# A minibinder against a DUF2533 family protein

An arginine sits on a loop beside the helices of the target, a DUF2533 family protein from Bacillaceae. A 92-residue minibinder meets this surface with its first and third helices and the loop that follows them. All structures here are predicted, and every statement about binding is inferred from them, not measured.

Target sequence: MSVHLAISKQVQNHINGQGEYKRLEILREASIDRALADLNKGKDFSISEINSITNEMNGLAKKFGFPTRKTVTKEMVAEYAERALKNND

Starting binder sequence: SKKEIKEIKKDILGLLKWTEGILKEAKAIGDKESKKFVKKAKKQVKEYRKIVNSKGISEQALEILQLLVIKLTHIVFDFLMFKLRRFNPDNQ

The predicted pose of the binder on its target:
Amino acid sequence: MSVHLAISKQVQNHINGQGEYKRLEILREASIDRALADLNKGKDFSISEINSITNEMNGLAKKFGFPTRKTVTKEMVAEYAERALKNND
Amino acid sequence: SKKEIKEIKKDILGLLKWTEGILKEAKAIGDKESKKFVKKAKKQVKEYRKIVNSKGISEQALEILQLLVIKLTHIVFDFLMFKLRRFNPDNQ
Repeated sequence: MSVHLAISKQVQNHINGQGEYKRLEILREASIDRALADLNKGKDFSISEINSITNEMNGLAKKFGFPTRKTVTKEMVAEYAERALKNND
Repeated sequence: SKKEIKEIKKDILGLLKWTEGILKEAKAIGDKESKKFVKKAKKQVKEYRKIVNSKGISEQALEILQLLVIKLTHIVFDFLMFKLRRFNPDNQ
């Protein structure tokens, strides 16, 4: 078994992990946007999709040493939306 | 061997290409910190590309270079992921 081959496989797994983490970040941002859109319309909004993606990202973070993402409460989403309205005004 | 040298070079160049892609995204953030980081990291990528393409480079030198390029990819990826965040540990 070649040391180079073992290193190359480990590196490829890590790069694949980086790609998946980045894909999940895009999906998490989209799910946050959907929750904010519902909130801004006065509708009930969900954090379950956001947190499902967050949990997947944190699994990859544990495995590969990536930054963790915080699980989200409805209060956090509401605070973020209020802050964003202030900055736009 | 010559075949092993070719394979190591291919792996290094792939890592550098991946790193350049991440740097393009980091540059697009557009803030002063990201522009400064990208400038520094691009200089390092350029240096590593020059070394990997050196005539007569040994297999051992390529193995060392591969480890250095791996470290660079981790640093660059961590920078981008830290910048792309809402609701991260600092409650943003």

Each trial mutates the working design, meaning the best binder so far, and is compared with it. Mutated positions always belong to the binder.

## The central helix and its flanks

Trial 1 changes phenylalanine 77 to tyrosine and arginine 85 to alanine. Phe77, on helix 3, lies against target Gln18, Tyr21 and Phe66, while Arg85, in the loop, touches target Arg69. This binder is predicted to underperform the working design. It has no reliable placement on the target, so contacts cannot explain the loss, and neither mutation can be blamed alone.

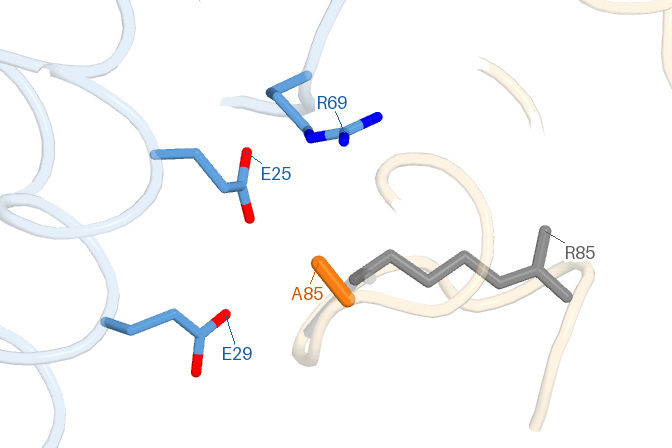
Arginine 85 to alanine, with the old side chain gray, the new one orange, and target Glu25, Glu29 and Arg69 blue. Each close-up shows one of several predicted models, with close polar atoms joined by dashes; the description keeps to bonds found in a majority of the models.

Trial 2 changes glutamate 7 to proline and leucine 15 to phenylalanine, both on helix 1. Glu7 grazes target His4, and Leu15 rests on target Val11 and Ile15. The pair is predicted to reduce affinity. The modelled complex is too uncertain to show new contacts. Proline may disturb the helix, the larger ring may crowd the interface, or both.

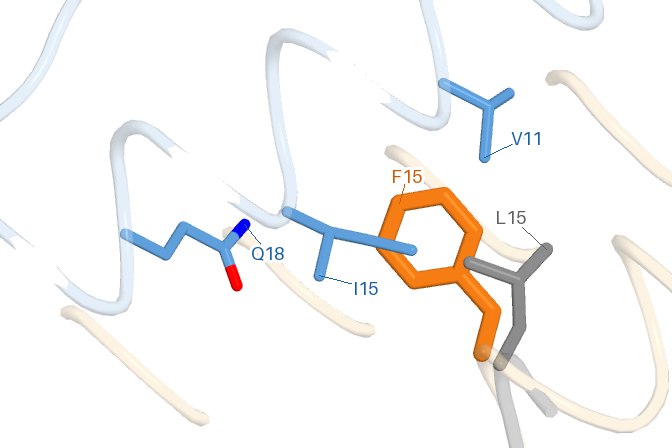
Leucine 15 to phenylalanine, with target Val11, Ile15 and Gln18.

Trial 3 changes aspartate 78 to asparagine on helix 3, where Asp78 only brushes target Gly65 and Pro67. The variant is predicted to bind far more strongly and becomes the working design. Asn78 hydrogen-bonds to the backbone of Gly65 and sits against Pro67, while binder His74 gains contact with target Gly65 and Phe66. The likely reason is that an amide can donate a hydrogen bond to a backbone carbonyl, which a charged carboxylate cannot.

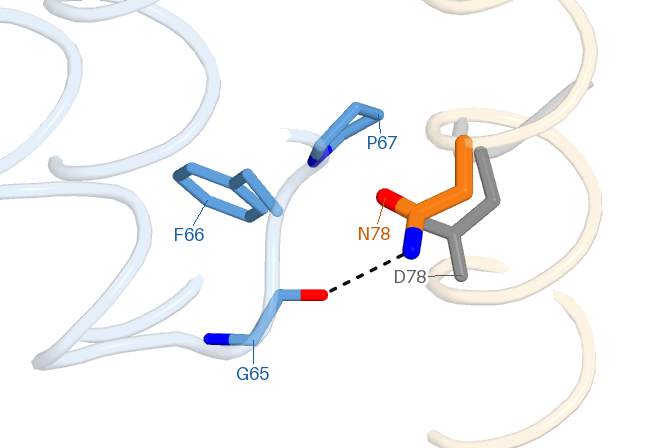
Aspartate 78 to asparagine, with target Gly65, Phe66 and Pro67.

Trial 4 changes glutamine 66 to leucine on helix 3, where Gln66 touches target Ile7 and Val11. In computed standing, the variant falls below the working design. Leu66 keeps Ile7 but loses Val11. Although both partners are hydrophobic, the shorter, branched side chain may be unable to span them.

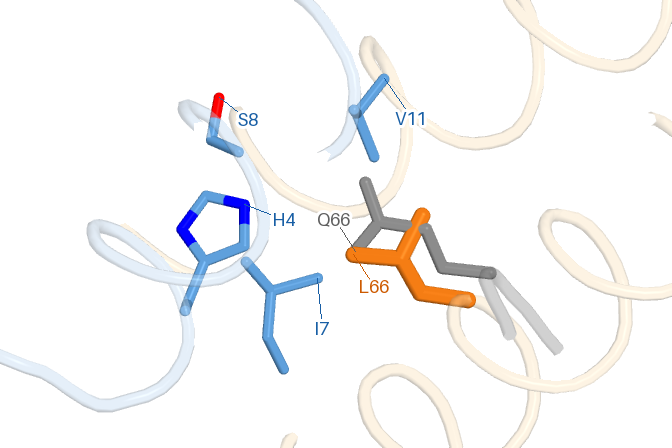
Glutamine 66 to leucine, with target His4, Ile7, Ser8 and Val11.

## The binder's loop and first helix

Trial 5 changes arginine 86 to proline in the loop. Arg86 forms salt bridges with target Glu29 and Asp33, hydrogen-bonds to the Glu29 backbone, and lies against target Ile32 and Tyr80. The modelled grip on the target loosens. Pro86 touches Glu29 and makes a backbone hydrogen bond to Tyr80, and binder Pro89 reaches target Met76. These contacts probably cannot replace a positive charge facing two acids.

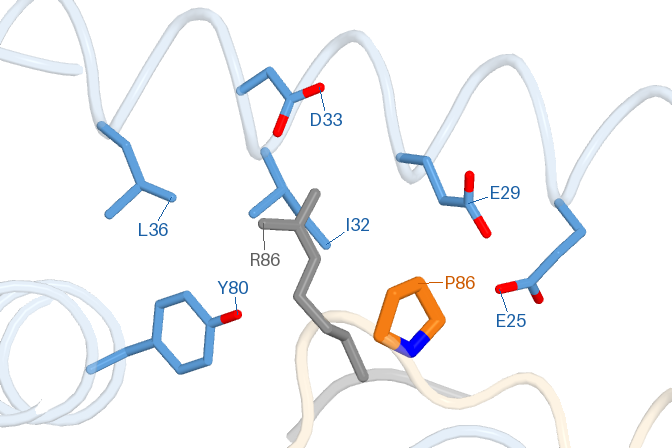
Arginine 86 to proline, with target Glu29, Ile32, Asp33 and Tyr80.

Trial 6 changes aspartate 11 to histidine and phenylalanine 87 to methionine. Asp11, on helix 1, hydrogen-bonds to target Ser8, and Phe87, in the loop, nestles among target Ile32, Val72, Met76, Val77 and Tyr80. Against the working design, the prediction is worse. His11 keeps the bond to Ser8, Met87 loses Met76, and binder Pro89 picks up target Lys70. Methionine may fill the hydrophobic pocket less well than a ring, but the effects of the two mutations cannot be separated.

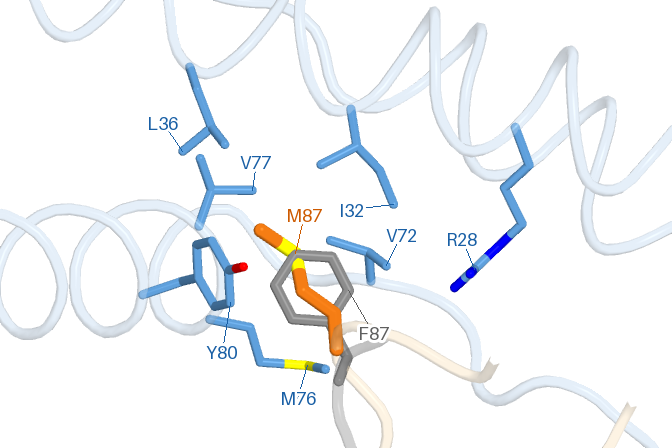
Phenylalanine 87 to methionine, with target Ile32, Val72, Met76, Val77 and Tyr80.

Trial 7 changes tryptophan 18 to tyrosine on helix 1. Trp18 covers target Ile15 and Gly19 and hydrogen-bonds to target Gln18. This binder is predicted to outperform the working design, and the mutation is kept. Tyr18 retains Ile15 and the bond to Gln18, and binder Glu63 gains contact with target Val3. The smaller ring may let the binder settle better while doing much the same job.

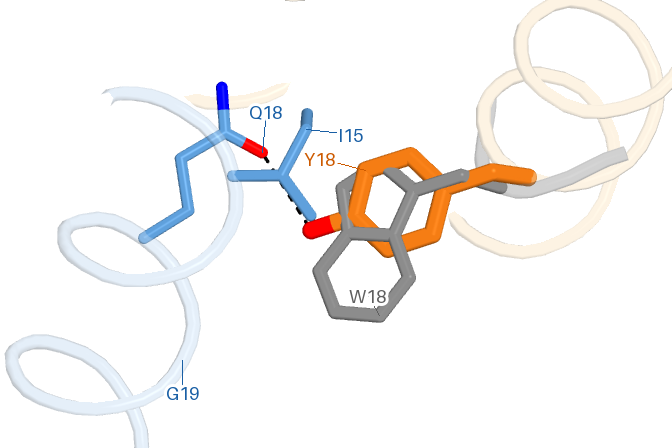
Tryptophan 18 to tyrosine, with target Ile15, Gln18 and Gly19.

## Along the binder's third helix

Trial 8 changes methionine 81 to aspartate. Met81 lies among target Tyr21, Lys22 and Pro67 and makes a backbone hydrogen bond to target Arg69. The mutation is predicted to reduce affinity sharply. No dependable bound arrangement emerges, so the reason is conjecture: a short, charged side chain probably suits this ring-lined space poorly.

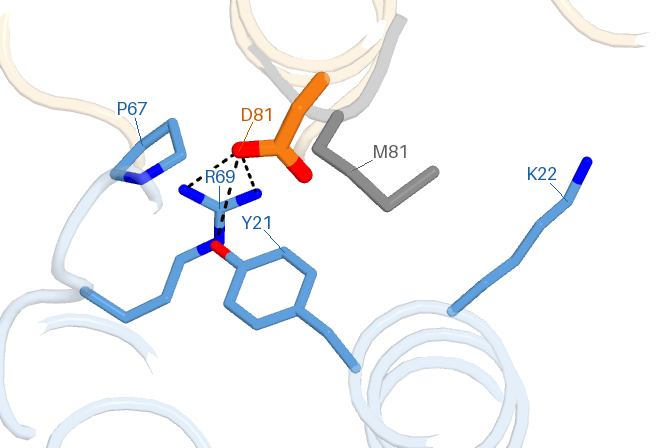
Methionine 81 to aspartate, with target Tyr21, Lys22, Pro67 and Arg69.

Trial 9 changes glutamate 63 to tyrosine. Glu63 touches target Val3, His4 and Ile7 and hydrogen-bonds to the His4 backbone. The variant is expected to bind about as strongly as the working design, which stays unchanged. Tyr63 touches the same residues without the hydrogen bond, and binder Leu67 loses target Ile7. Whatever the ring adds may be offset by these losses.

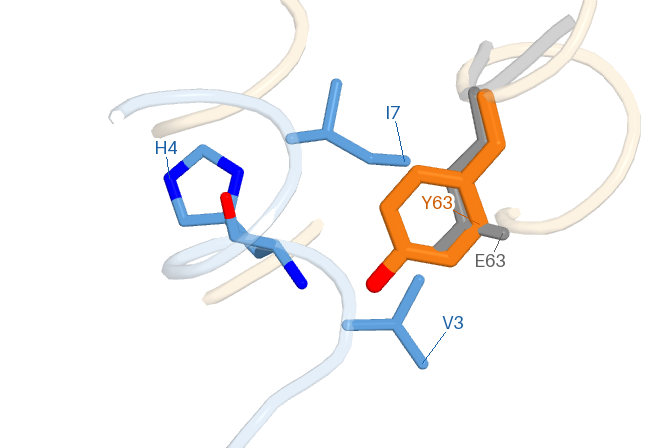
Glutamate 63 to tyrosine, with target Val3, His4 and Ile7.

Trial 10 changes glutamine 66 to tyrosine. In the current working design, Gln66 touches target Ile7 and hydrogen-bonds to target Ser8. In computed standing, the variant rises above the working design and replaces it. Tyr66 lies across target His4, Ile7, Ser8 and Val11. Its long, flat side chain seems to cover successive turns of the target helix in a way that leucine does not.

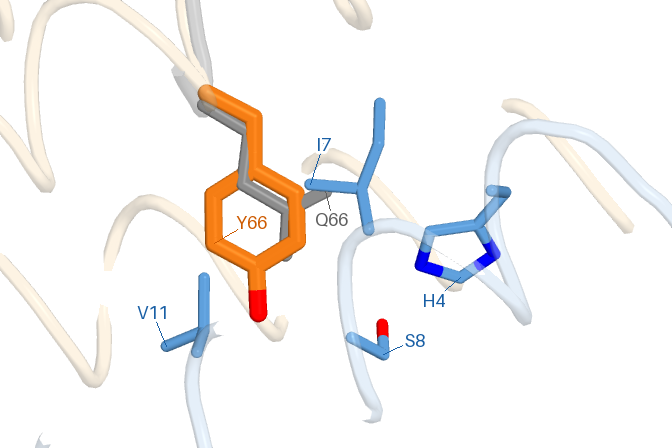
Glutamine 66 to tyrosine, with target His4, Ile7, Ser8 and Val11.

Trial 11 changes asparagine 78 to aspartate. Asn78 hydrogen-bonds to the backbone of target Gly65 and rests on target Pro67. The modelled grip loosens greatly. Asp78 only skims the target loop, and contacts shift elsewhere, with binder Tyr66 losing target Val11 but gaining a hydrogen bond to target Ser8. The result mirrors trial 3 and supports the need for a neutral hydrogen-bond donor here.

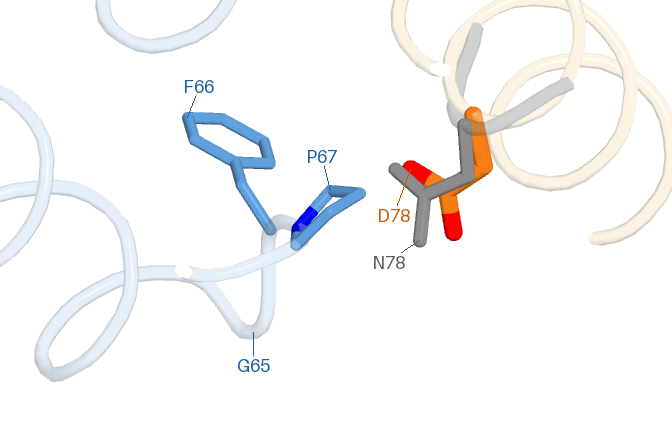
Asparagine 78 to aspartate, with target Gly65, Phe66 and Pro67.

## The middle of the target's first helix

Trial 12 changes isoleucine 70 to alanine on helix 3, where Ile70 contacts target Val11, His14 and Ile15. Against the working design, the prediction is about equivalent, and Ile70 stays. Ala70 touches only Val11, while binder Asp11 gains contact with target His4. The extra reach of isoleucine apparently contributes little.

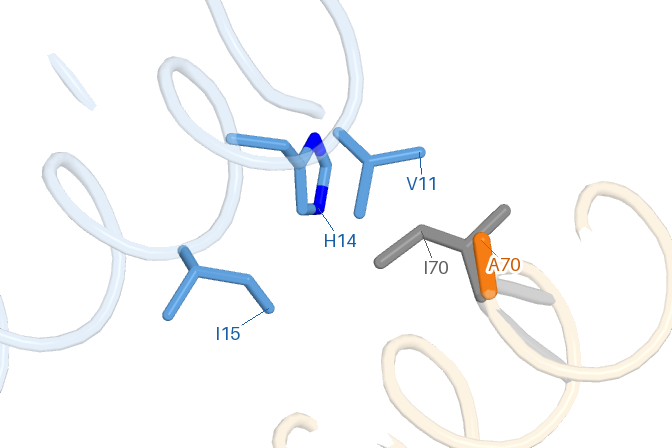
Isoleucine 70 to alanine, with target Val11, His14 and Ile15.

Trial 13 changes tyrosine 18 to valine. Tyr18 leans on target Ile15 and hydrogen-bonds to target Gln18. This binder is predicted to underperform the working design. Val18 hardly reaches Ile15, and binder Ile70 loses that residue too. Valine lacks the length and polar group that tryptophan and tyrosine both offer, which probably explains the drop.

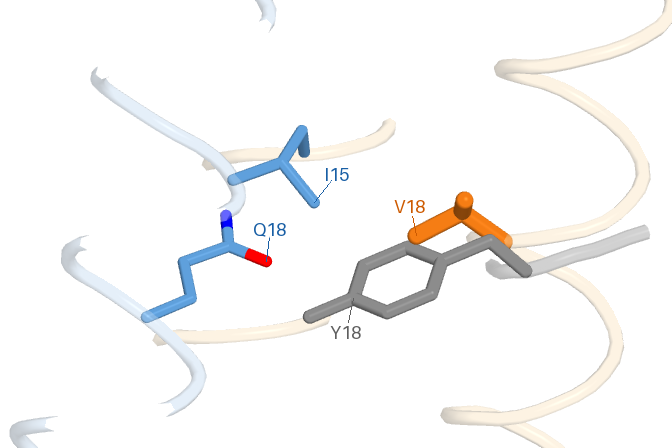
Tyrosine 18 to valine, with target Ile15 and Gln18.

Trial 14 changes isoleucine 70 to proline, replacing the side chain that meets target Val11, His14 and Ile15. The mutation is predicted to reduce affinity. Pro70 keeps only Val11, just as alanine does, so these contacts do not explain the difference. The likelier cause is the backbone, since proline lacks the amide hydrogen that helps hold a helix together.

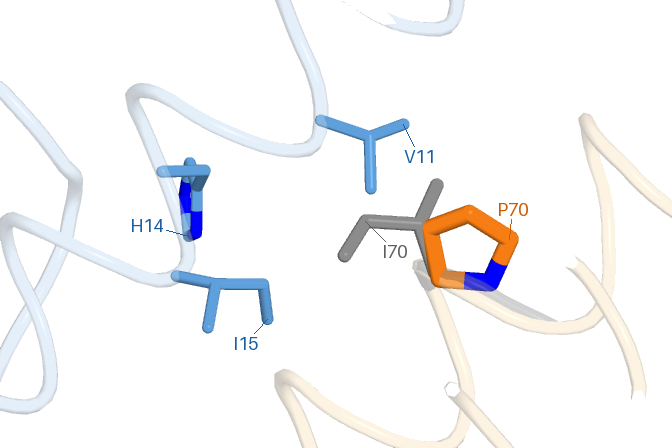
Isoleucine 70 to proline, with target Val11, His14 and Ile15.

## Around target Tyr21 and the ends of helix 3

Trial 15 changes methionine 81 to aspartate, now with binder Tyr66 present. Met81 still touches target Tyr21, Lys22 and Pro67, with its backbone bond to target Arg69. The variant is predicted to bind far less strongly than the working design. Asp81 hydrogen-bonds to Tyr21 and forms a salt bridge with Arg69, but it sits near the like charge of target Glu25, and binder His74 loses target Gly65. Repulsion and lost nonpolar packing probably outweigh the new polar contacts.

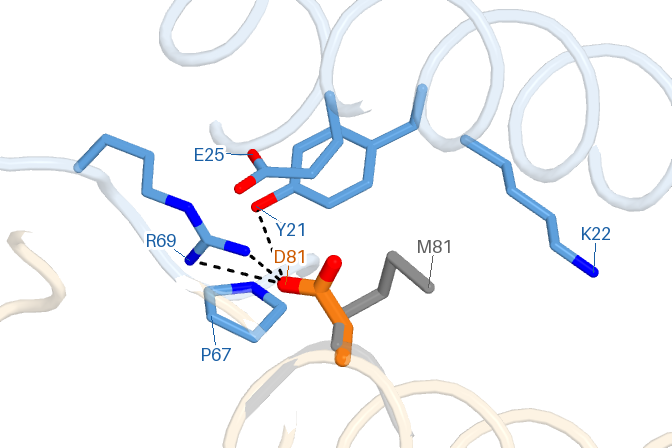
Methionine 81 to aspartate, with target Tyr21, Lys22, Glu25, Pro67 and Arg69.

Trial 16 changes phenylalanine 77 to isoleucine. Phe77 sits against target Gln18, Tyr21 and Phe66. In computed standing, the variant falls far below the working design. Ile77 keeps Gln18 and Phe66 but misses Tyr21, and binder His74 loses its hydrogen bond to target Gly65. Hydrophobicity alone seems insufficient where a ring bridges two aromatic partners.

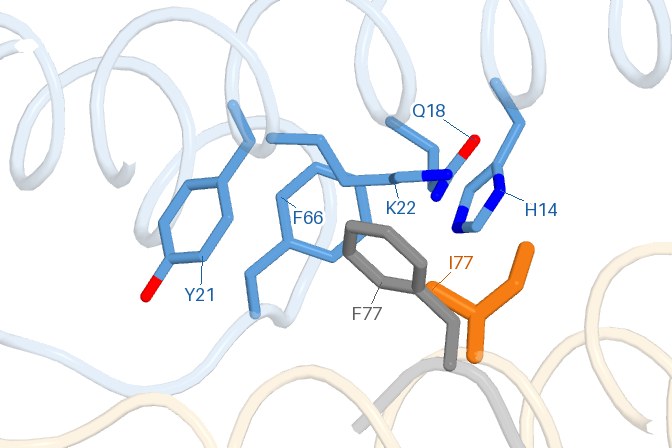
Phenylalanine 77 to isoleucine, with target Gln18, Tyr21 and Phe66.

Trial 17 changes glutamate 63 to leucine and arginine 85 to aspartate. Glu63 touches target Val3 and Ile7, and Arg85 lies against target Arg69. The modelled grip tightens, and both mutations are kept. Leu63 covers target Val3, His4 and Ile7, while Asp85 forms a salt bridge with Arg69. Leucine plausibly suits the largely nonpolar patch, and aspartate replaces a like charge with an opposite one, but neither is tested alone.

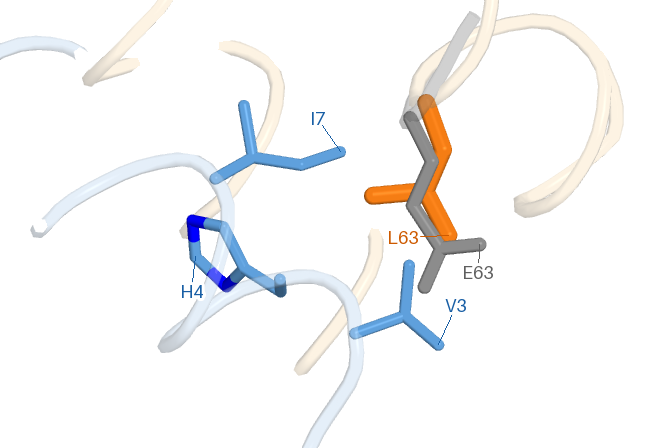
Glutamate 63 to leucine, with target Val3, His4 and Ile7.

## The whole interface

The design from trial 17 is the best overall and is predicted to bind far better than the start. It differs from the start by carrying Tyr18, Leu63, Tyr66, Asn78 and Asp85.

Final binder sequence: SKKEIKEIKKDILGLLKYTEGILKEAKAIGDKESKKFVKKAKKQVKEYRKIVNSKGISEQALLILYLLVIKLTHIVFNFLMFKLDRFNPDNQ

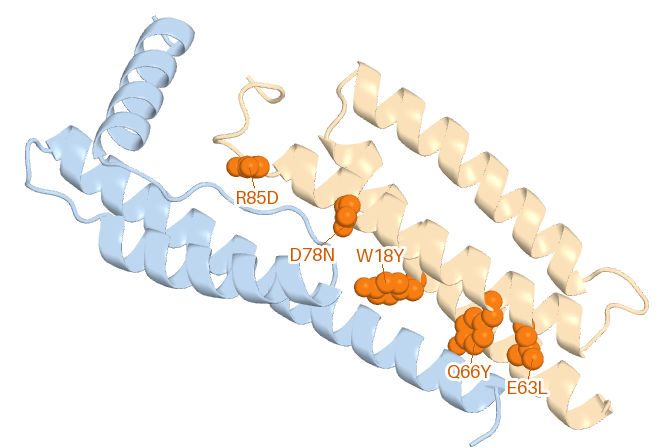
The final complex, with the target pale blue, the binder pale orange and the side chains that differ from the start as orange spheres.

The predictions depend most on a cluster on binder helix 3. They favor phenylalanine at 77 against target Tyr21 and Phe66, a neutral amide at 78 for the backbone of target Gly65, and a long nonpolar side chain such as methionine at 81. Along the target's first helix, they favor tyrosine at binder positions 18 and 66.

In the binder's loop, they favor arginine at 86, facing target Glu29 and Asp33. Phenylalanine at 87 in the hydrophobic pocket, aspartate at 85 beside target Arg69, and leucine at 63 on helix 3 also appear suitable, though that evidence comes from paired mutations. Position 63 tolerates tyrosine, and position 70 tolerates alanine.

The predictions disfavor aspartate at 78 or 81, proline at 70 or 86, and branched aliphatic side chains in place of the rings at 18, 66 and 77.